The target was RelE, the toxin of a bacterial toxin–antitoxin addiction module. Its binding site was largely helical, with a nonpolar patch bordered by charged residues, and the binder was an antibody Fv.

Target sequence: MLTIAEVPEYIRRAEKLLTEAERREILDYLAANPKAGDIMEGTGGVRKLRWGRQSRGKSGGVRIIYYFHSDLMPLYLLTMFAKNERANLSRAERNELAGLVDMLVAAWLDR

Starting Fv: VH: QVQLVQSGAEVKKPGASVKVSCKASGYIFIAYVINWVRQAPGQGLEWMGLIRPVLGRINYAQKLQGRVTMTTDTSTSTAYMELRSLRSDDTAVYYCARLAYRKGFDYWGQGTLVTVSS VL: DIQMTQSPSSLSASVGDRVTITCKASQNIGKSFGWYQQKPGKAPKRLIYSASTLASGVPSRFSGSGSGTEFTLTISNLQPEDFATYYCQQASLSTSTFGQGTKLEIK

This is the structural model for those sequences.
Amino acid sequence: MLTIAEVPEYIRRAEKLLTEAERREILDYLAANPKAGDIMEGTGGVRKLRWGRQSRGKSGGVRIIYYFHSDLMPLYLLTMFAKNERANLSRAERNELAGLVDMLVAAWLDR
Amino acid sequence: QVQLVQSGAEVKKPGASVKVSCKASGYIFIAYVINWVRQAPGQGLEWMGLIRPVLGRINYAQKLQGRVTMTTDTSTSTAYMELRSLRSDDTAVYYCARLAYRKGFDYWGQGTLVTVSS
Amino acid sequence: DIQMTQSPSSLSASVGDRVTITCKASQNIGKSFGWYQQKPGKAPKRLIYSASTLASGVPSRFSGSGSGTEFTLTISNLQPEDFATYYCQQASLSTSTFGQGTKLEIK
Repeated sequence: MLTIAEVPEYIRRAEKLLTEAERREILDYLAANPKAGDIMEGTGGVRKLRWGRQSRGKSGGVRIIYYFHSDLMPLYLLTMFAKNERANLSRAERNELAGLVDMLVAAWLDR
Repeated sequence: QVQLVQSGAEVKKPGASVKVSCKASGYIFIAYVINWVRQAPGQGLEWMGLIRPVLGRINYAQKLQGRVTMTTDTSTSTAYMELRSLRSDDTAVYYCARLAYRKGFDYWGQGTLVTVSS
Repeated sequence: DIQMTQSPSSLSASVGDRVTITCKASQNIGKSFGWYQQKPGKAPKRLIYSASTLASGVPSRFSGSGSGTEFTLTISNLQPEDFATYYCQQASLSTSTFGQGTKLEIK
């Protein structure tokens, strides 16, 4: 059974960018398809999922940033961006996400 | 380009509270841990506590438990430290510092002088 | 509670000297350890992290060693700009503790 954890930054962005129904759709989709997002190179496994927003047209889509390792650990919903907010993460930002992954894993093992 | 910019100096009376802000820029805020450290005049560094913005986890120094509150606002990439029931021995420079996991405190704020006097 | 005990508390030396500062942890902290330099009126500056890794921009005359409970900072060929106060630190995702500091003064 897969646990999905929404971190506070994700919750804040989701409340701003999505309806409650859209938030549930994302949770249901990722529960069934945890590897659907593309791994961003150099991040230690952080994934980017493109998601369309029907209520705001195609230009209102979002990019969902999340970490999934296996069903032994929660899938972490980390943040999201509006479609035209950012094109790509820099190498420095990808290295920062790799450090975040290490931190999440360490915290999980120390529970 | 990484910066931690703290709020300005404050003068307080005993029994009051102070809230120091630390605005972060130039990095992914949730990827690091914010620590607070103070230094009384002529004294060493004293760790006050930390907050992990990614999960909202907080740990305070035992000495300060019950008097300190640390929060973050991820929308503005800002950390806050509030110290209540101020005493004269709380007079110090208060620093925020960023912990990179396994790499120590790589960036520090400029410090905020808090003076507690009657 | 992890205690960090630094020695000596102060040290006088001349330009060109080699100096050593030690720090002991009250329990095994592995390599979750660093060294910091502080000059009057300034925030501390990271010198060494993970016990022995030199931070970017720090001169190679600084070196660190140790693991577990005992750690050493060595400054070779001491320069005028190295006269400062030095702090050891354990840091984890849960806590941090600083040593009491070592003031390095010009002889």

Numbering was sequential along each chain, and binder residues are marked VH or VL. All structures and outcomes were computed rather than measured, with each effect inferred from the predicted interface. Each variant was compared with the parent sequence, the best design up to that point.

## Variant 1

VH I30F/G56D gave a predicted affinity gain and became the parent sequence. In CDR-H1, VH I30 had contacted target E9 and L100, and the larger phenylalanine also reached strand residues L78 and T79. In CDR-H2, VH D56 grazed target P8, where glycine had made no steady contact. Fuller packing may have helped, but neither substitution was tested alone.

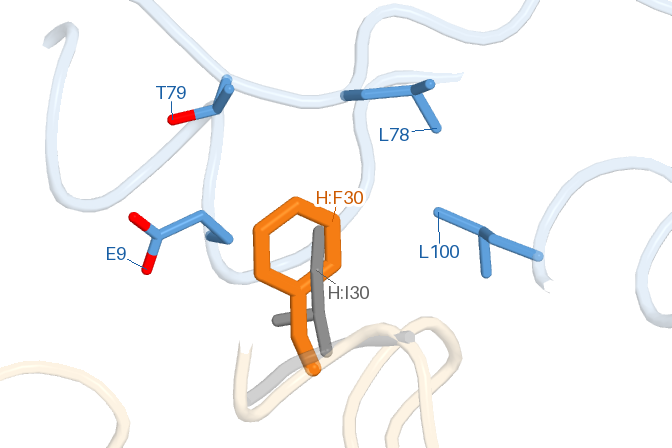
VH I30F with target E9, L78, T79 and L100 (old side chain gray, new orange, target residues blue). These views use one predicted model apiece and draw its polar contacts as dashes; some don't hold up in repeat predictions, and the text doesn't count them.

## Variant 2

When VH P53V/R57N was modeled, the complex was stabilized, and both substitutions were carried forward. VH P53 had only brushed target P8, and neither V53 nor either residue at 57 touched the target steadily. Contacts did not explain the gain, although replacing proline could have adjusted CDR-H2.

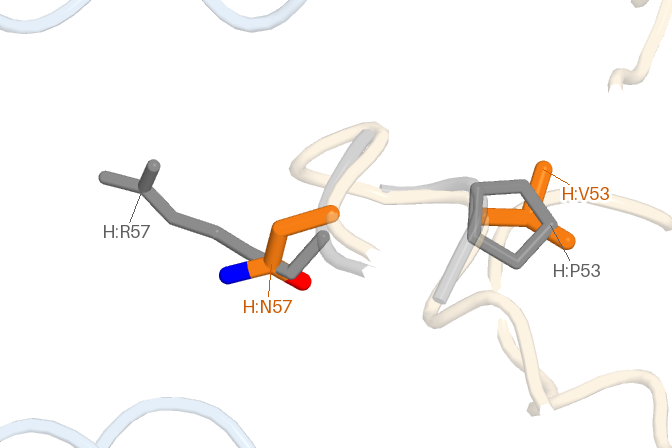
VH P53V/R57N, with no target residue close enough to draw.

## Variant 3

In our computational screen, VH Y27W/V54R was predicted to weaken binding greatly and was discarded. No reliable pose emerged. VH Y27 had only grazed target E96, whereas VH V54 had nestled against target V7, L100 and L104, a nonpolar setting probably unsuited to a long, charged arginine.

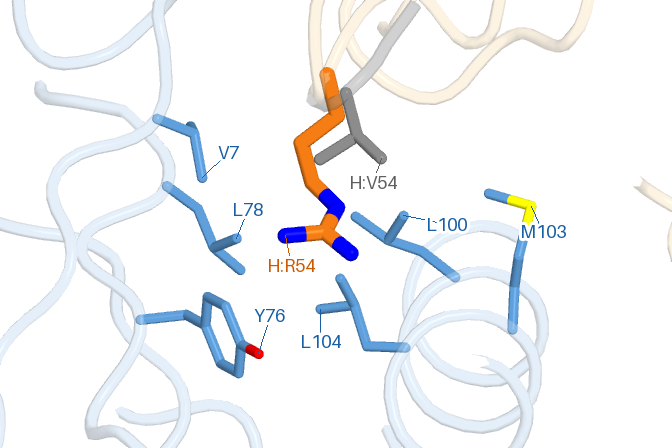
VH V54R laid onto the parent's pose, with target V7, Y76, L78, L100, M103 and L104.

## Variant 4

For predicted binding, VH Y32K/V54L was harmful, so the parent sequence stood. VH Y32 had rested against target E96, which lysine scarcely reached despite its complementary charge. VH L54 kept valine's partners. Lost aromatic packing or extra bulk at 54 could have been responsible.

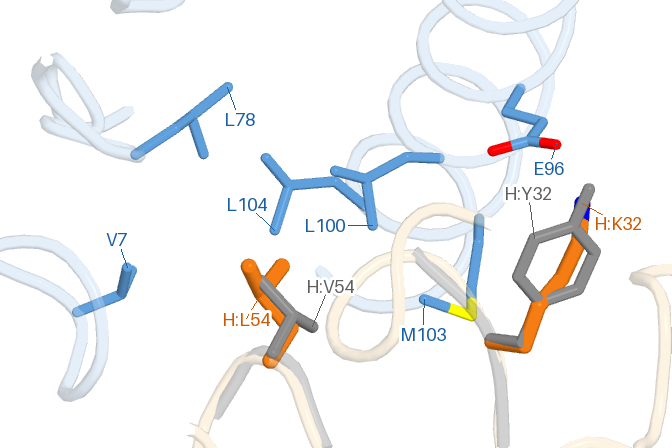
VH Y32K/V54L with target V7, L78, E96, L100, M103 and L104.

## Variant 5

The VH I28R/F30Y variant was predicted to bind far less tightly than the parent sequence and was dropped. VH I28 had lain along target E93, E96 and L97. Arginine kept the backbone hydrogen bond to E96 and formed salt bridges with both glutamates, but lost L97 and approached the like-charged target R86. VH Y30 retained phenylalanine's contacts, while framework VH T74 lost its hydrogen bond to target E9. The salt bridges apparently could not offset the other changes.

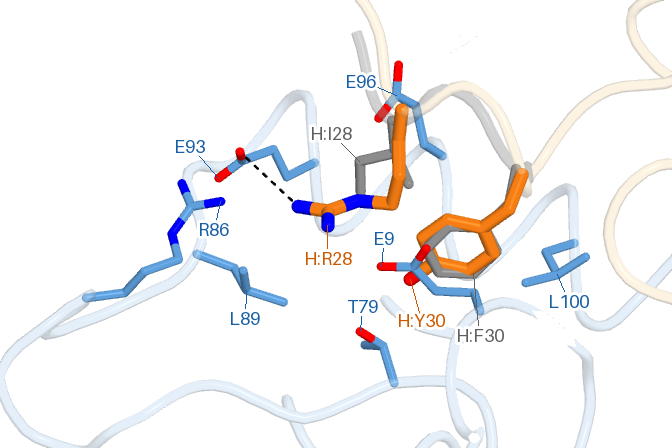
VH I28R/F30Y with target E9, T79, R86, E93, E96 and L100.

## Variant 6

VH Y32L/Y101K was flagged as probably looser in binding than the parent sequence, which was retained. VH L32 still contacted target E96. In CDR-H3, VH Y101 had covered target D102, M103 and A106. Lysine formed a salt bridge with D102 and reached G99 but gave up M103 and A106, suggesting that a broad ring suited this helix face better.

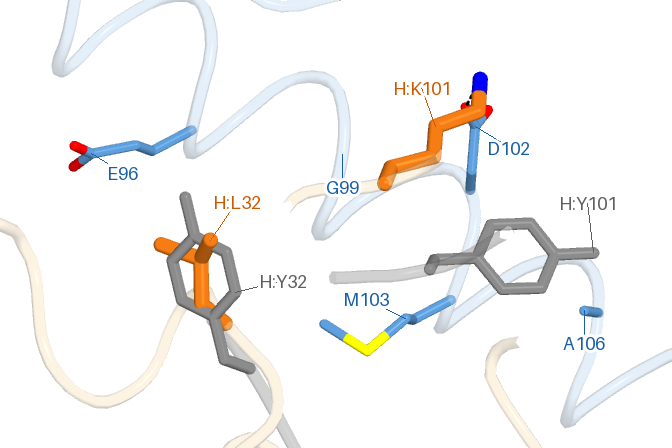
VH Y32L/Y101K with target E96, G99, D102, M103 and A106.

## Variant 7

VH Y27L/F30N produced a large predicted affinity loss and was not kept. VH L27 contacted target E93, whereas tyrosine had skimmed E96. VH N30 hydrogen-bonded to the backbone of target L78 but lost phenylalanine's packing against T79 and L100. VH Y32, S75 and Y101 also lost contacts. A small polar residue probably suited this partly nonpolar site poorly.

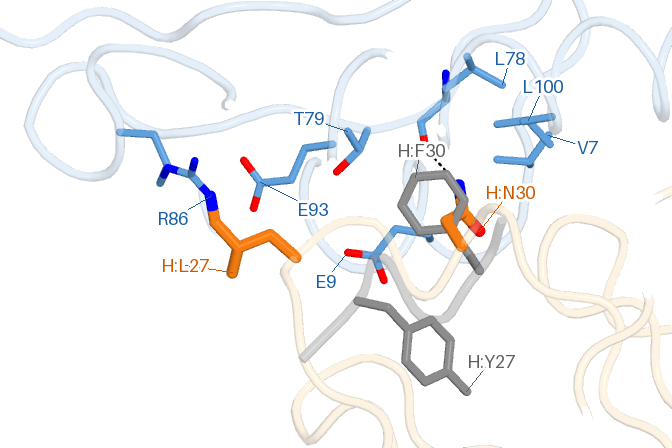
VH Y27L/F30N with target E9, L78, T79, E93 and L100.

## Variant 8

Modeling VH F30I/V33T left the stability of the complex essentially unaffected, and the parent sequence remained. VH I30 kept target E9 but lost T79 and L100, while VH T33, like valine, brushed target M103. VH A31 gained packing and VH Y32 a hydrogen bond with target E96, possibly compensating.

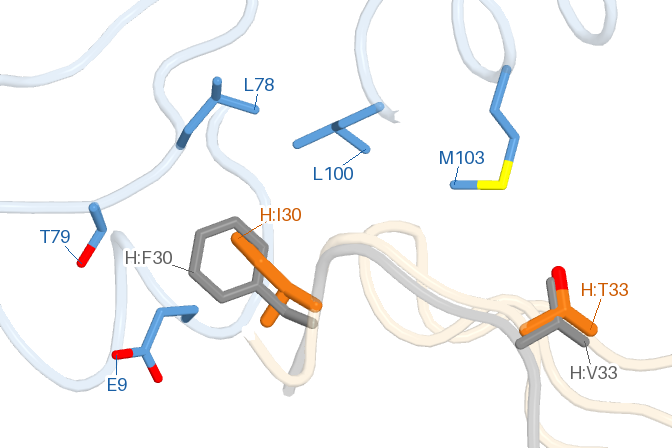
VH F30I/V33T with target E9, L78, T79, L100 and M103.

## Variant 9

VH F30E/L55E was predicted to weaken binding severely and was discarded. The complex could not be modeled confidently. Glutamate at VH 30 would have put a negative charge beside target E9 and nonpolar L100. At VH 55, it replaced a leucine that had lightly touched target V7, P8, Y76 and L104, also mostly nonpolar.

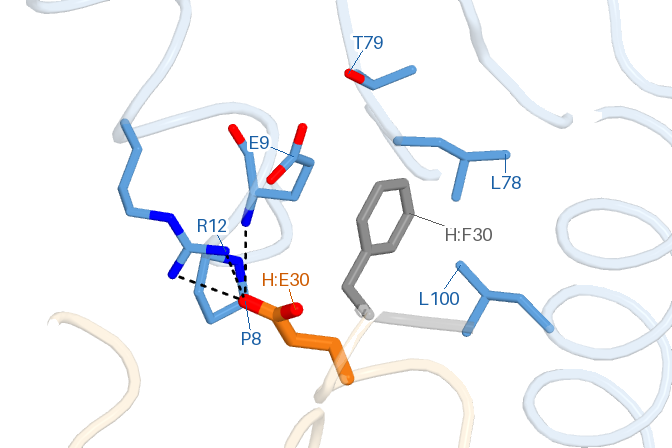
VH F30E with target P8, E9, R12, L78, T79 and L100.

## Variant 10

VH F30I with VL F33L was inconsequential for predicted binding and was not adopted. Neither residue at VL 33, in CDR-L1, contacted the target steadily. VH I30 again kept only target E9, while VH A31 and Y32 gained contacts with target E96. This second neutral result suggested that phenylalanine alone did not explain the gain in variant 1.

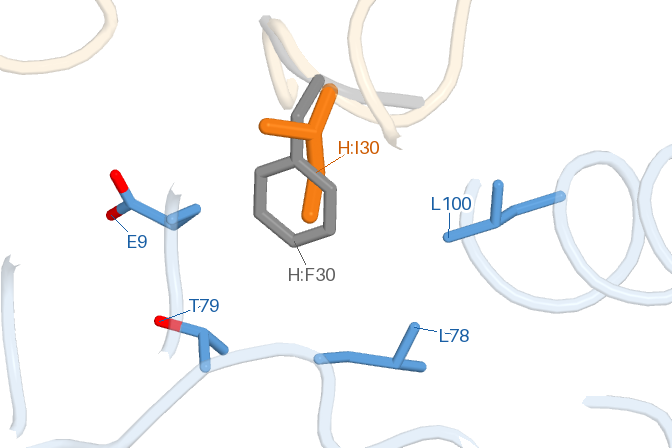
VH F30I with target E9, L78, T79 and L100.

## Variant 11

The VH L55A/D56Y variant was expected to bind about as tightly as the parent sequence, which stayed in place. VH A55 kept only leucine's glancing contact with target P8, and VH Y56 touched P8 more lightly than aspartate had. Both positions appeared peripheral, with no specific need for the charge at 56.

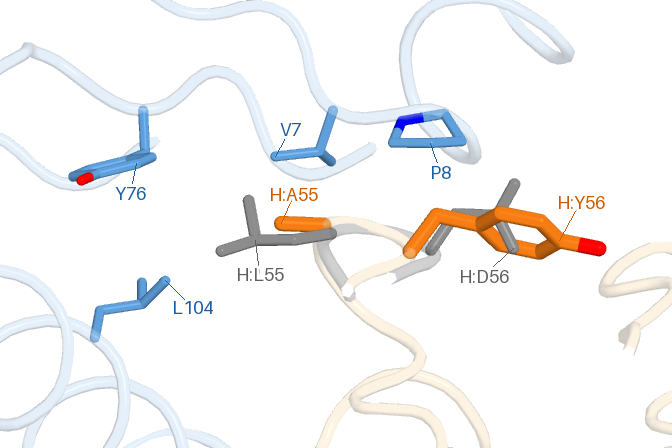
VH L55A/D56Y with target V7, P8, Y76 and L104.

## Variant 12

The prediction flagged VH V54M/L55V as probably much looser than the parent sequence, and it was dropped. VH M54 kept valine's partners and added target Y76, while VH V55 lost leucine's light contacts. Because alanine had been tolerated at 55, methionine's length was the likelier problem, although valine's branching could also have disturbed the loop.

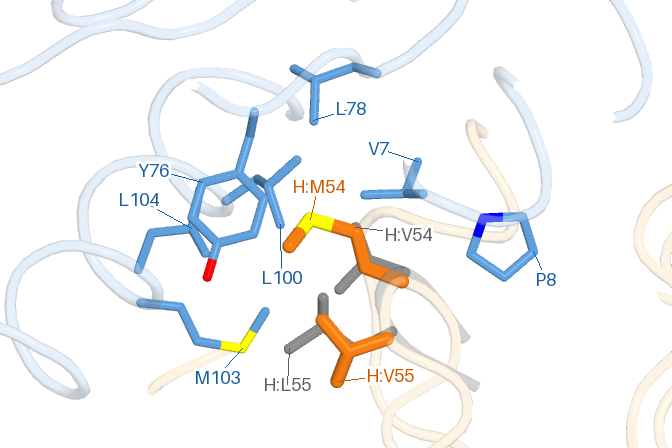
VH V54M/L55V with target V7, P8, Y76, L100 and L104.

## Variant 13

VH F30I/A31V led to a predicted affinity loss, leaving the parent sequence unchanged. VH I30 again contacted only target E9. VH A31 had sat against target L100, and valine contacted E96 as well. Since F30I had been neutral in other pairings, the added bulk at 31 was the probable cause.

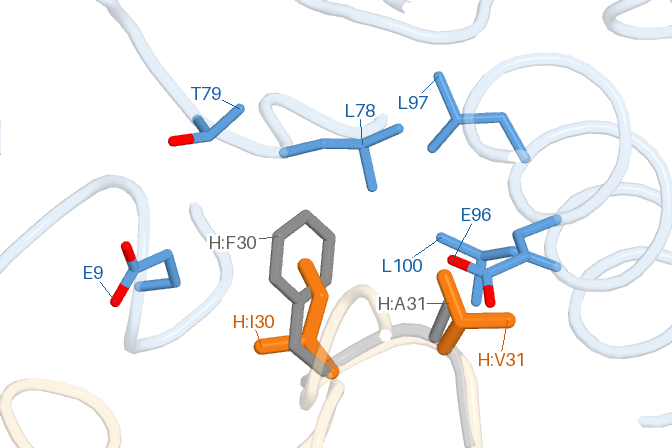
VH F30I/A31V with target E9, T79, E96, L97 and L100.

## Variant 14

When VH V33I/D56S was modeled, the complex was about as stable as before, so neither substitution was kept. VH I33 pressed against target M103, which valine had only grazed, while VH S56 loosened aspartate's contact with target P8. These small changes may have canceled or mattered little.

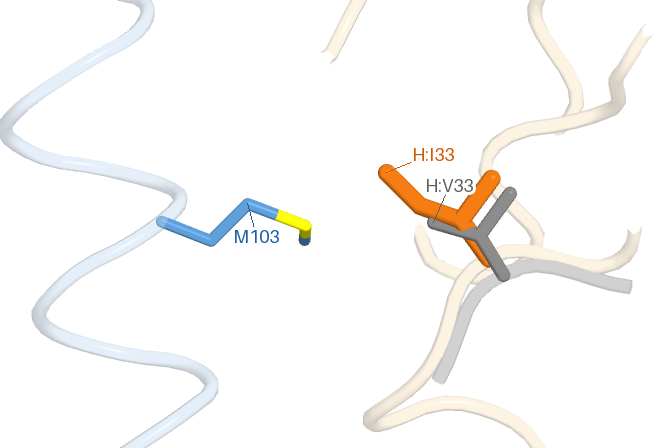
VH V33I with target M103.

## Variant 15

In the screen, VH I28N with VL L93M was predicted to weaken binding sharply and was discarded. VH N28 hydrogen-bonded to target E96 but lost isoleucine's packing along E93, E96 and L97. Framework VH T74 and S75 also disengaged from the target. In CDR-L3, VL M93 kept leucine's contact with target M103 and added G99 and D102. Lost nonpolar packing at VH 28 was the more plausible cause.

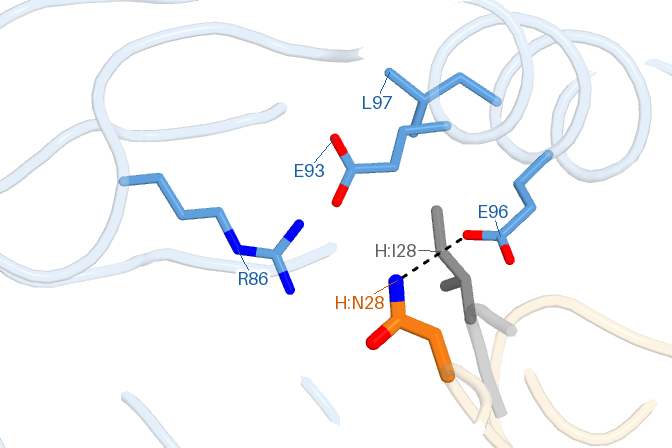
VH I28N with target R86, E93, E96 and L97.

## Variant 16

For predicted binding, VH Y32G/V54H was very harmful, and the parent sequence was retained. Glycine removed the contact between VH 32 and target E96. The bulkier, more polar VH H54 kept target L100 and reached M103 but lost V7 and L104. VH I28 and Y101 also lost packing, and a new salt bridge between VH R98 and target E96 apparently did not compensate.

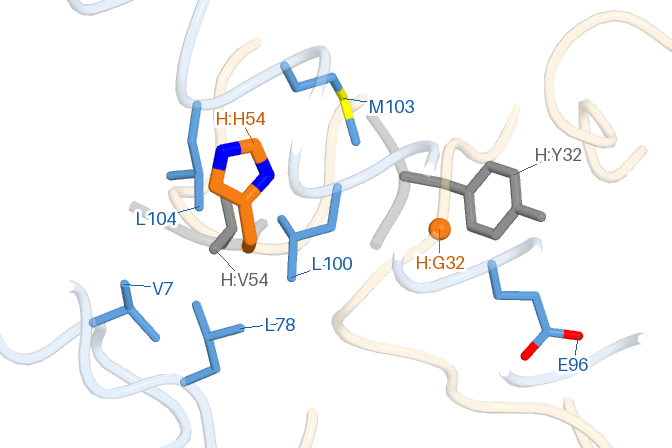
VH Y32G/V54H with target V7, L78, E96, L100, M103 and L104.

## Final design and target preferences

The best design was variant 2, carrying VH I30F/P53V/G56D/R57N. It was predicted to bind far better than the starting Fv, with a confidently modeled interface.

Final Fv: VH: QVQLVQSGAEVKKPGASVKVSCKASGYIFFAYVINWVRQAPGQGLEWMGLIRVVLDNINYAQKLQGRVTMTTDTSTSTAYMELRSLRSDDTAVYYCARLAYRKGFDYWGQGTLVTVSS VL: DIQMTQSPSSLSASVGDRVTITCKASQNIGKSFGWYQQKPGKAPKRLIYSASTLASGVPSRFSGSGSGTEFTLTISNLQPEDFATYYCQQASLSTSTFGQGTKLEIK

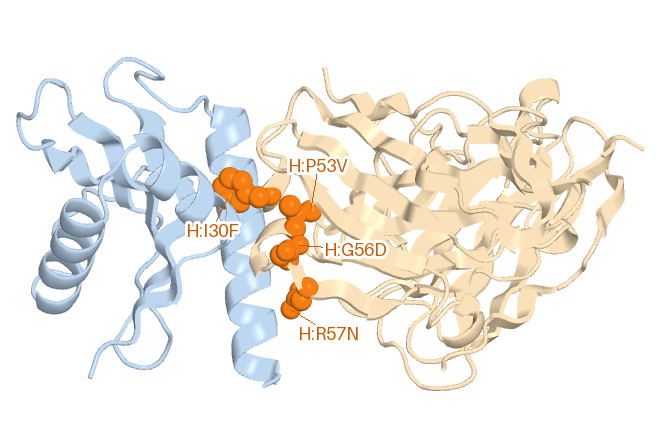
The final complex, with the target pale blue, the binder pale orange and side chains that differ from the start as orange spheres.

Because substitutions came in pairs, preferences at single positions remained inferences. The predictions favored nonpolar packing around target L100, with a compact valine at VH 54, phenylalanine or isoleucine at VH 30 and a small alanine at VH 31. Along the same helix, they favored isoleucine at VH 28 against target E93, E96 and L97, and tyrosines at VH 32 against E96 and at VH 101 against D102, M103 and A106. VL L93 on target M103 and framework VH T74 and S75 near target E9 and R12 completed the interface, while VH 33, 55 and 56 tolerated some variation.

The predictions disfavored larger residues at VH 31 or 54, polar or charged residues at VH 28 or 30, and replacement of the interface tyrosines. Despite the site's acidic border, no variant that traded packing for a salt bridge improved predicted binding.